Designing a minibinder against a Bacteroidota DUF985 protein

Target, a DUF985 domain-containing protein from Bacteroidota (possibly one domain of it): MQKQNDYMKKDASYWIKELKLKPHPEGGHYVETYKSQVYASENEVAQCKNRQQCASLIYYLLNKDECSAFHRLQSDEIWLFHAGSSLNIYLIEPTGNLRIEKLGSQPDREENLQVFVPANTWFAAELNQKDSYGLMSCLVSPGFEWQQFELAEKNKLLQEFPKHTVLINRLCKEKIN

Starting design, a 63-residue minibinder: DDLSAEELYRRLRENFSQRELAEHFPAMRGYAGSDAGRENFVMLIESEPSFRRFALRKLRERQ

Modelled complex:
Amino acid sequence: MQKQNDYMKKDASYWIKELKLKPHPEGGHYVETYKSQVYASENEVAQCKNRQQCASLIYYLLNKDECSAFHRLQSDEIWLFHAGSSLNIYLIEPTGNLRIEKLGSQPDREENLQVFVPANTWFAAELNQKDSYGLMSCLVSPGFEWQQFELAEKNKLLQEFPKHTVLINRLCKEKIN
Amino acid sequence: DDLSAEELYRRLRENFSQRELAEHFPAMRGYAGSDAGRENFVMLIESEPSFRRFALRKLRERQ
């Protein structure tokens, strides 16, 4: 029988072990828990280049200073908050304008339990409490395919959006060594 | 289909430039030419059958 503070004492390693999470190229950890058995055709979905499942769902976790590095998908993505620290989600719109959405459990503090990221939008995320973790789900529609996932190249993103240099330098993956 | 993930990665590195790998595998762009990039590629090949099939297709097309 779990103690009275079950969710208050859980940490990133607990969730990684219990949910069997694995590292994600963008940062953090994930596992796919659902992939729709309904398929979309190219004629019905503009972004679907092949027969593609209608949706997929993952658990996603960030710990401490980890971030979801700038990336984009050819599908829509919805982030759904579960536990831990709130997050900032940074979206660079096609116009170059930055939009910041907060994912969290306190709507009276302008946190949203759900955040929508439109297809083909560069976005990144990081925890607001760097001594904690954040657990969420990410729904992707049409269903996630690795060929449609693009991790940003820092120098190219800086060239395209020089107004956001500080943010991009902080939240893009860098070459190691 | 009996190539290990490490061997598949090695053959891709032999047959494609870093730029071509980034073009064909946009999930790996931020890691280009790094040990972390190799580790992530290998992990995806082992855990994601659709990613493995795509990588094998690209290698066969080059050959």

The site comprised the target's Lys22 to Pro25, Tyr30, Trp146 to Glu153 and residues near the C-terminus. The binder's loop from Pro26 to Tyr31 lay along the target strand carrying Phe149, Glu150 and Leu151, while its third and fourth helices approached Lys22, Trp146 and Gln147.

All structures and binding effects described here were computed with a model, and none was measured. Each mutant was compared with the parent, meaning the best design up to that point.

Mutant 1. L44F changed a leucine in the binder's third helix that rested against the target's Trp146. The model suggested that this lowered affinity, and Leu44 stayed. The mutant could not be placed reliably on the target, so its contacts were unknown. A rigid phenyl ring may have fitted poorly in the space beside the tryptophan.

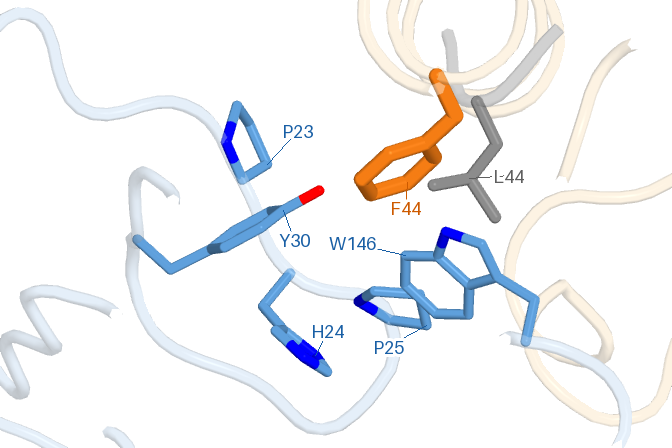
L44F near the target's Pro25, Tyr30 and Trp146, with the old side chain in gray, the new one in orange and target residues in blue. Here and below, any dashes link polar atoms that lie close in one sampled model; a bond that most other predictions lack is treated as absent in the text.

Mutant 2. S47Q lengthened a third-helix serine that lay against the target's Lys22. Predicted binding improved, and this mutant became the parent. Gln47 still touched Lys22, and the binder's Met28 now met the target's Pro25. The longer side chain probably covered the lysine better while remaining polar enough for a charged neighborhood.

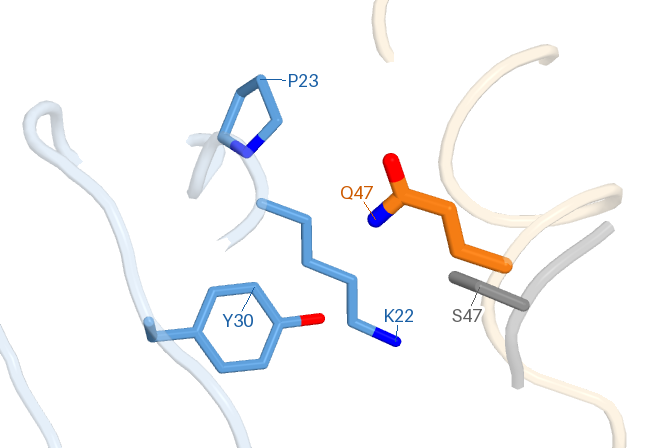
S47Q beside the target's Lys22, Pro23 and Tyr30.

Mutant 3. R29G removed a binder loop arginine that touched the target's Glu150 and Glu153 and formed a salt bridge with Glu150. The binder's hold was expected to stay about the same, and the parent was kept. Gly29 only grazed the target. The binder's Tyr31 traded target Pro25 for Glu174, while its Asn40 replaced its Met28 against Pro25. This rearrangement may have offset the missing salt bridge.

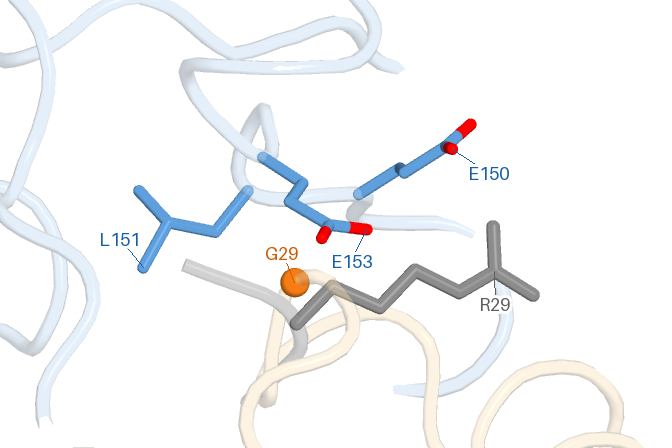
R29G beside the target's Glu150, Leu151 and Glu153.

Mutant 4. N15H changed an asparagine in the binder's first helix that had no stable contact with the target. Incorporating it raised predicted affinity, so it was carried forward with S47Q. His15 made no lasting contact either, but the binder's Arg19 gained a salt bridge to target Glu153, and its Gly30 a backbone hydrogen bond to target Leu151. Binder Pro26 left target Phe149, and binder Arg29 left Glu153. The benefit was presumably indirect, through a reseating of the binder along the strand.

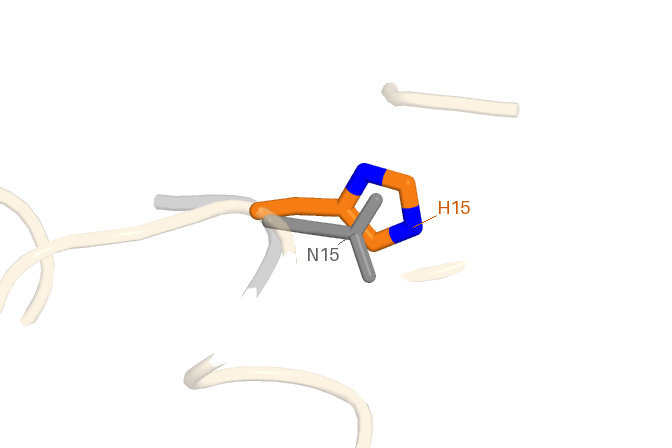
N15H, with no target residue close enough to be drawn.

Mutant 5. R29W put tryptophan in place of the binder arginine paired with the target's Glu150. Set against the parent, it was computed to be far worse and was discarded. Trp29 found no steady partner. The binder also lost the bonds from Arg19 to target Glu153 and from Gly30 to target Leu151, along with Ala27's contact with target Trp146. In this parent, the arginine may have helped steady the whole loop, a job that an uncharged ring could not do beside a glutamate.

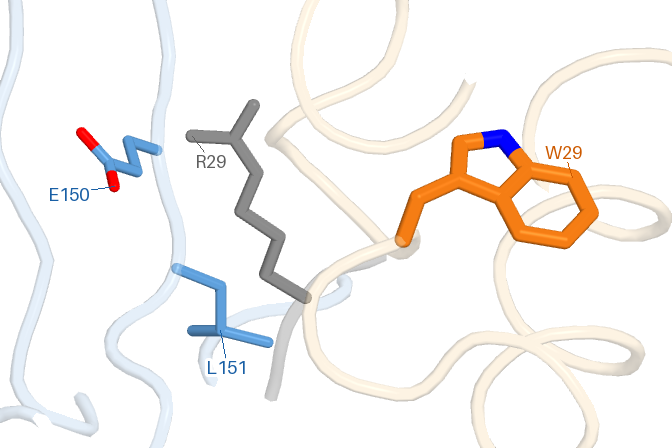
R29W beside the target's Glu150 and Leu151.

Mutant 6. G37M replaced a glycine in the binder's third helix that made no lasting contact with the target. The model suggested a large rise in affinity, and G37M joined S47Q and N15H in the parent. Met37 did not engage the target either, and the contacts offered no explanation. Methionine favors a helix much more than glycine does, so it may have stabilized the helix carrying the binder's Leu44 and Gln47.

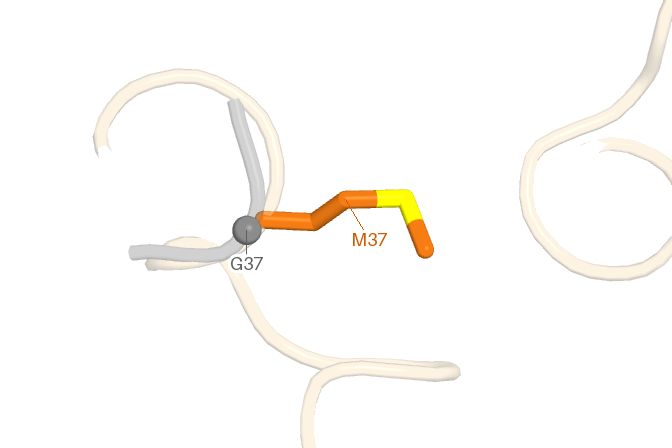
G37M, with no target residue near enough to be shown.

Mutant 7. A27F enlarged a binder loop alanine that nestled against the target's Trp146 and Phe149 and shared a backbone hydrogen bond with Phe149. Predicted binding deteriorated sharply, so Ala27 remained. Phe27 kept that bond and reached target Pro25, but it lost Trp146, and the binder's Arg19 lost its salt bridge to target Glu153. The ring was probably too bulky for a position held so close to the strand.

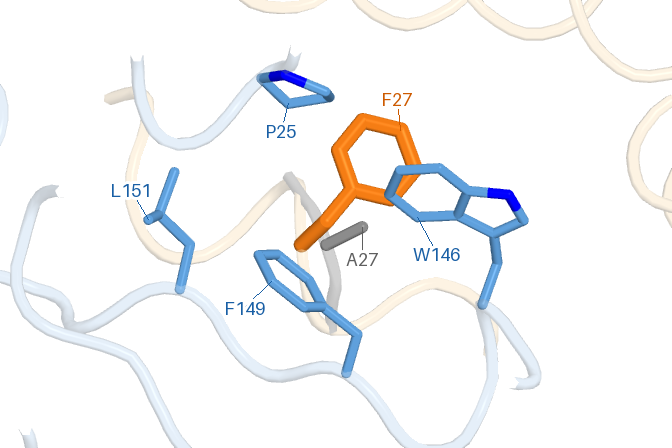
A27F among the target's Pro25, Trp146, Phe149 and Leu151.

Mutant 8. R29G again removed the binder arginine paired with target Glu150, now in a parent carrying N15H and G37M. The binder's hold was expected to loosen greatly, and the change was dropped. Gly29 merely brushed target Leu151, and the bonds from binder Arg19 to target Glu153 and from binder Gly30 to Leu151 disappeared, as with R29W. The parent of mutant 3 had neither bond to lose, which may explain why the same change was tolerated there.

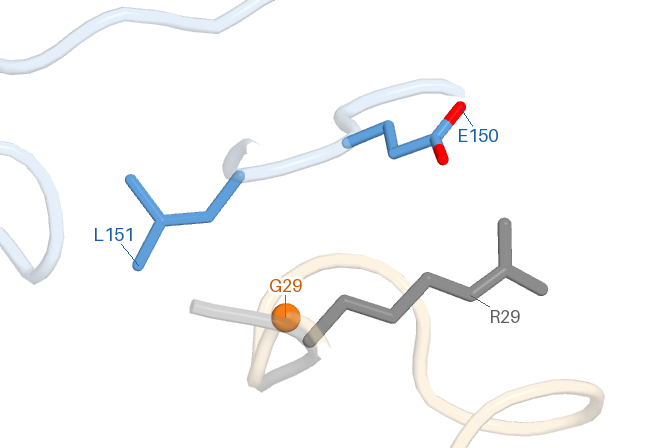
R29G beside the target's Glu150 and Leu151.

Mutant 9. Y31S shortened a binder loop tyrosine that lay against the target's Pro25, Leu151 and Lys173 and hydrogen bonded to the Pro25 backbone. Incorporating it cut predicted affinity steeply, and Tyr31 was retained. Ser31 made only a glancing contact with target Glu174. Serine has a hydroxyl too, but it apparently lacked the reach and the broad ring needed to span these parts of the target.

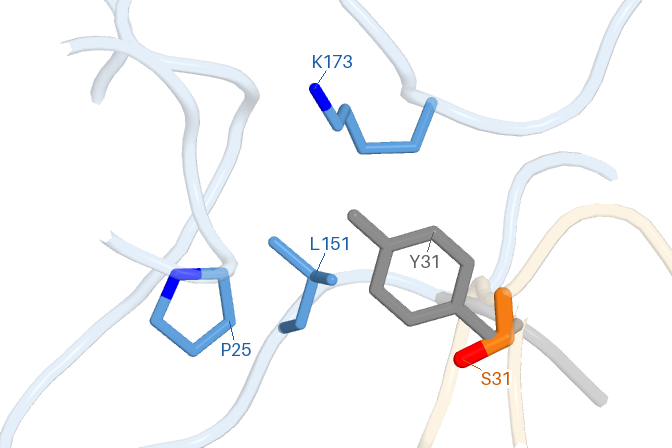
Y31S near the target's Pro25, Leu151 and Lys173.

Mutant 10. P26S replaced a binder loop proline that touched the target's Glu150 and formed a backbone hydrogen bond with Leu151. It was computed to be roughly equivalent to the parent and was not adopted. Ser26 preserved both interactions and added a hydrogen bond to the backbone of target Phe149. That gain may have been balanced by the loss of proline's rigidity.

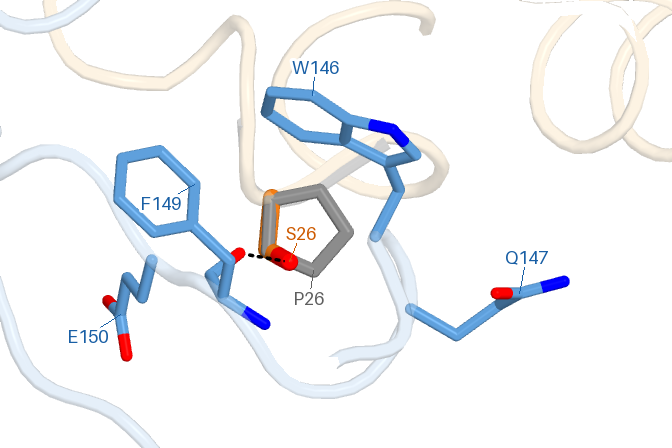
P26S near the target's Trp146, Gln147, Phe149 and Glu150.

Mutant 11. A27Y placed tyrosine at the binder alanine that sat against the target's Trp146 and Phe149. The model suggested much lower affinity, and the parent stood. Tyr27 kept both contacts and the backbone bond, and added target Pro25, while binder Arg19 moved away from the similarly charged target Lys156. These contacts did not explain the drop. Taken with A27F, it pointed to crowding by a large ring.

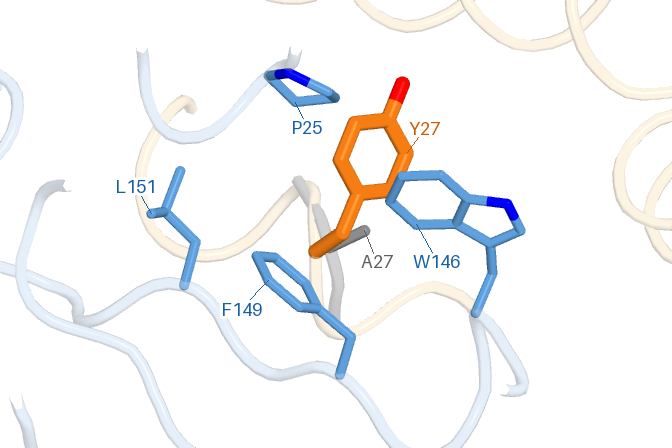
A27Y among the target's Pro25, Trp146, Phe149 and Leu151.

Mutant 12. S50T added a methyl group to a serine in the binder's fourth helix that just reached the target's Trp146. Predicted binding weakened, so Ser50 stayed. Thr50 touched the tryptophan just as lightly, leaving no clear cause at the interface. Its branched side chain may have suited this spot in the helix less well.

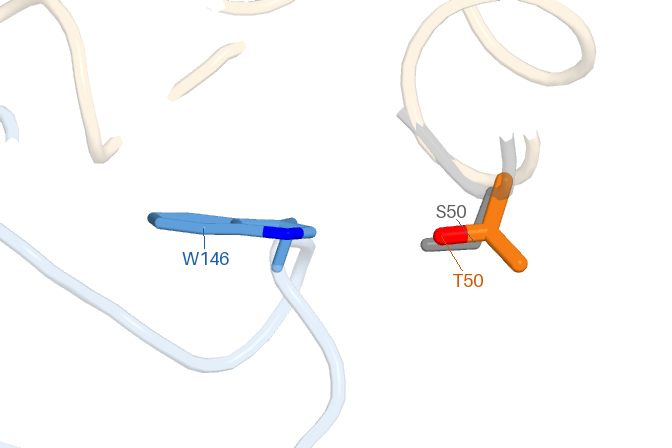
S50T beside the target's Trp146.

Mutant 13. D35H changed a binder loop aspartate that skimmed the target's Ile176. The binder's hold was expected to remain much as it was, and the change was not kept. His35 skimmed the same residue, and binder Glu48 gained a hydrogen bond to target Trp146. Position 35 was probably too peripheral for its charge to matter much.

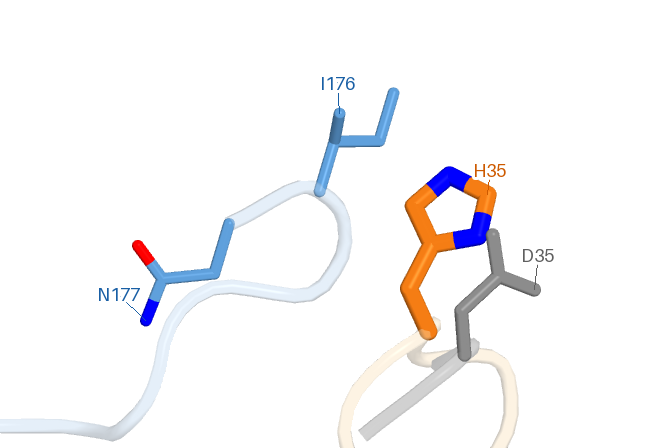
D35H near the target's Ile176 and Asn177.

Mutant 14. Y31E put glutamate in place of the binder tyrosine spanning the target's Pro25, Leu151 and Lys173. Incorporating it greatly reduced predicted affinity, and the parent was kept. Glu31 made no stable contact, even with the oppositely charged Lys173, and the bonds from binder Arg19 to target Glu153 and from binder Gly30 to target Leu151 were lost. As with serine, the missing ring was the likely cause.

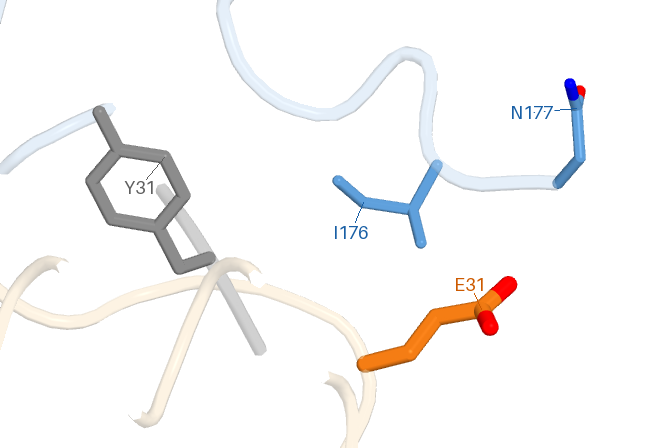
Y31E, with the old binder laid onto the new pose and the target's Ile176 and Asn177 drawn.

Mutant 15. R57L replaced an arginine in the binder's fourth helix that lightly touched the target's Gln147. It was computed to be worse than the parent and was set aside. Leu57 had no steady partner. Farther off, binder Gly30 lost its bond to target Leu151 and binder Tyr31 left target Lys173, although binder Arg29 and Ala32 picked up target Glu153 and Glu174, respectively. Losing a long polar side chain at this edge may have shifted the pose.

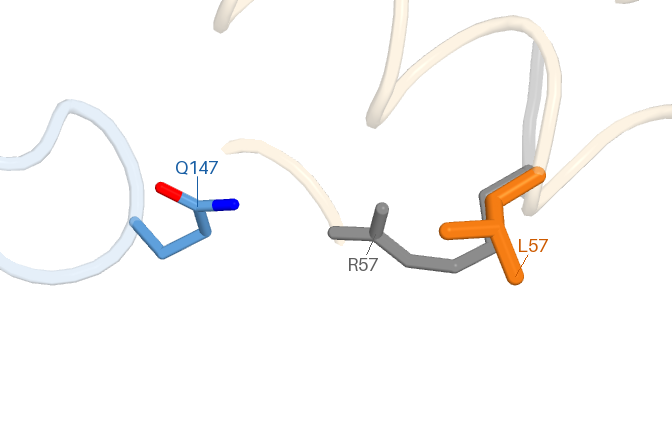
R57L near the target's Gln147.

Mutant 16. G30F added a ring to the binder loop glycine whose backbone hydrogen bonded to the target's Leu151. The model suggested far lower affinity, so Gly30 remained. No trustworthy arrangement of the complex emerged. The loop may have needed glycine's small size, or a backbone shape that other residues adopt poorly.

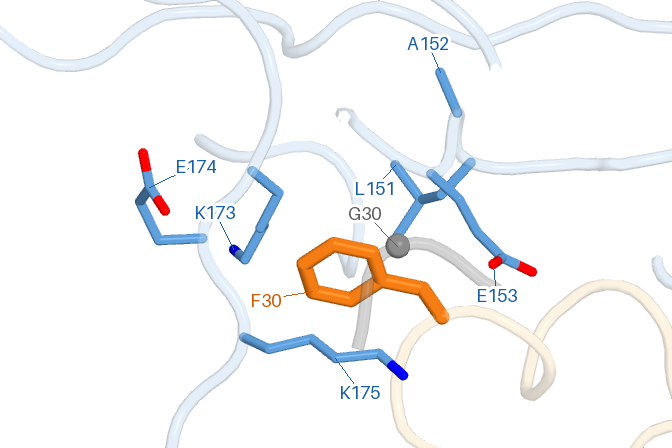
G30F near the target's Leu151 to Glu153 and Lys173 to Lys175.

Mutant 17. E48Q neutralized a binder loop glutamate that formed a salt bridge with the target's Lys22, hydrogen bonded to its Tyr30, and lay against Tyr30 and Trp146. Predicted binding deteriorated greatly, and Glu48 was retained. Gln48 kept the aromatic contacts and the hydrogen bond but lost the salt bridge. Binder Met43 and Gln47 also lost their links to target Pro25 and Pro23, respectively, and new contacts with Trp146 did not compensate. Because the two side chains are so alike in shape, charge was probably decisive.

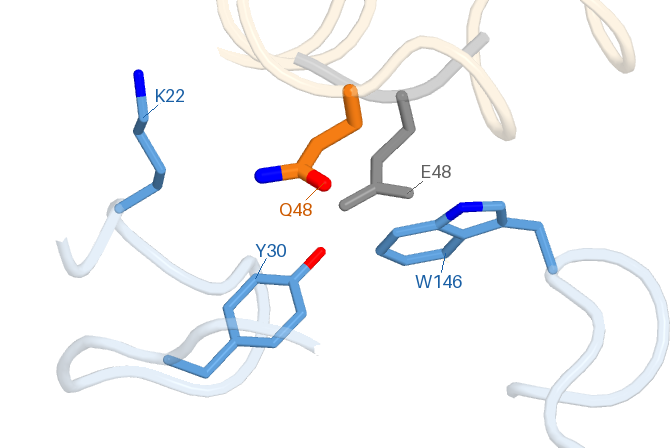
E48Q among the target's Lys22, Tyr30 and Trp146.

Mutant 18. S34T changed a binder loop serine on the fringe of the target's Glu174 and Ile176. The binder's hold was expected to be essentially unchanged, and the parent stayed. Thr34 grazed only Glu174, while binder Glu48 gained a hydrogen bond to target Trp146. This rim position seemed to accept either small polar residue.

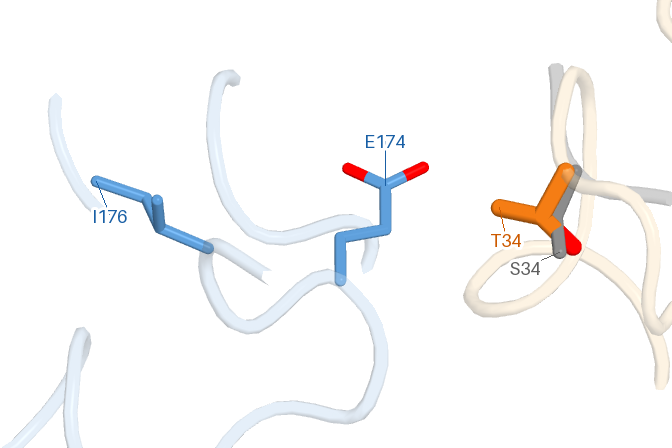
S34T near the target's Glu174 and Ile176.

Mutant 19. Q47A trimmed the binder's third-helix glutamine, which lay against the target's Lys22, bonded to it through its own backbone, and hydrogen bonded to the backbone of target Pro23. Incorporating it reduced predicted affinity, so Gln47 stayed. Ala47 kept both Lys22 interactions but lost the Pro23 bond, and binder Met43 left target Pro25. Together with the earlier serine, this suggested that the position benefited from a polar group with a long reach.

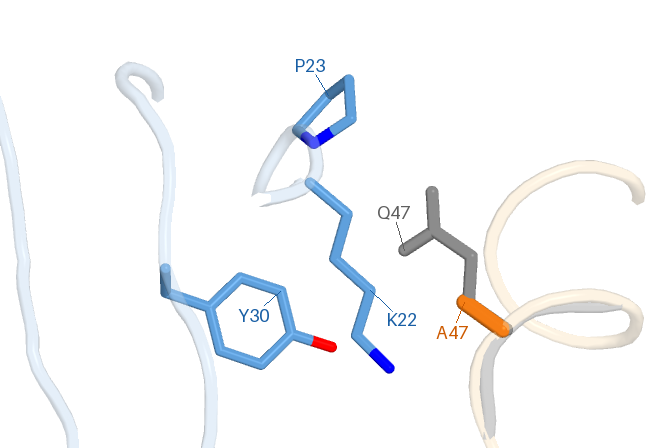
Q47A beside the target's Lys22, Pro23 and Tyr30.

The best design overall was mutant 6, carrying S47Q, N15H and G37M. It was predicted to bind far better than the starting design, with a confidently modelled interface.

Final sequence: DDLSAEELYRRLREHFSQRELAEHFPAMRGYAGSDAMRENFVMLIEQEPSFRRFALRKLRERQ

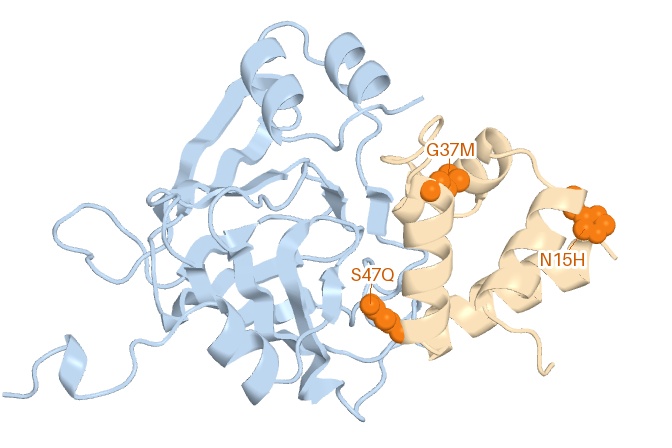
The whole final complex, with the target in pale blue, the binder in pale orange and the side chains that differ from the start as orange spheres.

For this target, the predictions favored a binder loop that paired its backbone with the target's Phe149 and Leu151. That loop did best with a small alanine at 27, glycine at 30 and tyrosine at 31, while 26 accepted proline or serine. Arginine at 29, facing target Glu150, mattered in the later parents, where binder Arg19 also paired with target Glu153.

Around the target's Lys22, Pro23 and Trp146, the predictions favored leucine at binder position 44, a long polar glutamine at 47 and a negative charge at 48. The binder's Met43, Phe51 and Phe54 added packing but were never varied. Away from the interface, His15 and Met37 improved predicted binding, apparently indirectly, while rim positions 34 and 35 tolerated the changes tried.

The predictions argued against large rings at binder positions 27, 29, 30 and 44, against losing the ring at 31 or the charge at 48, and less strongly against alanine at 47, threonine at 50 and leucine at 57.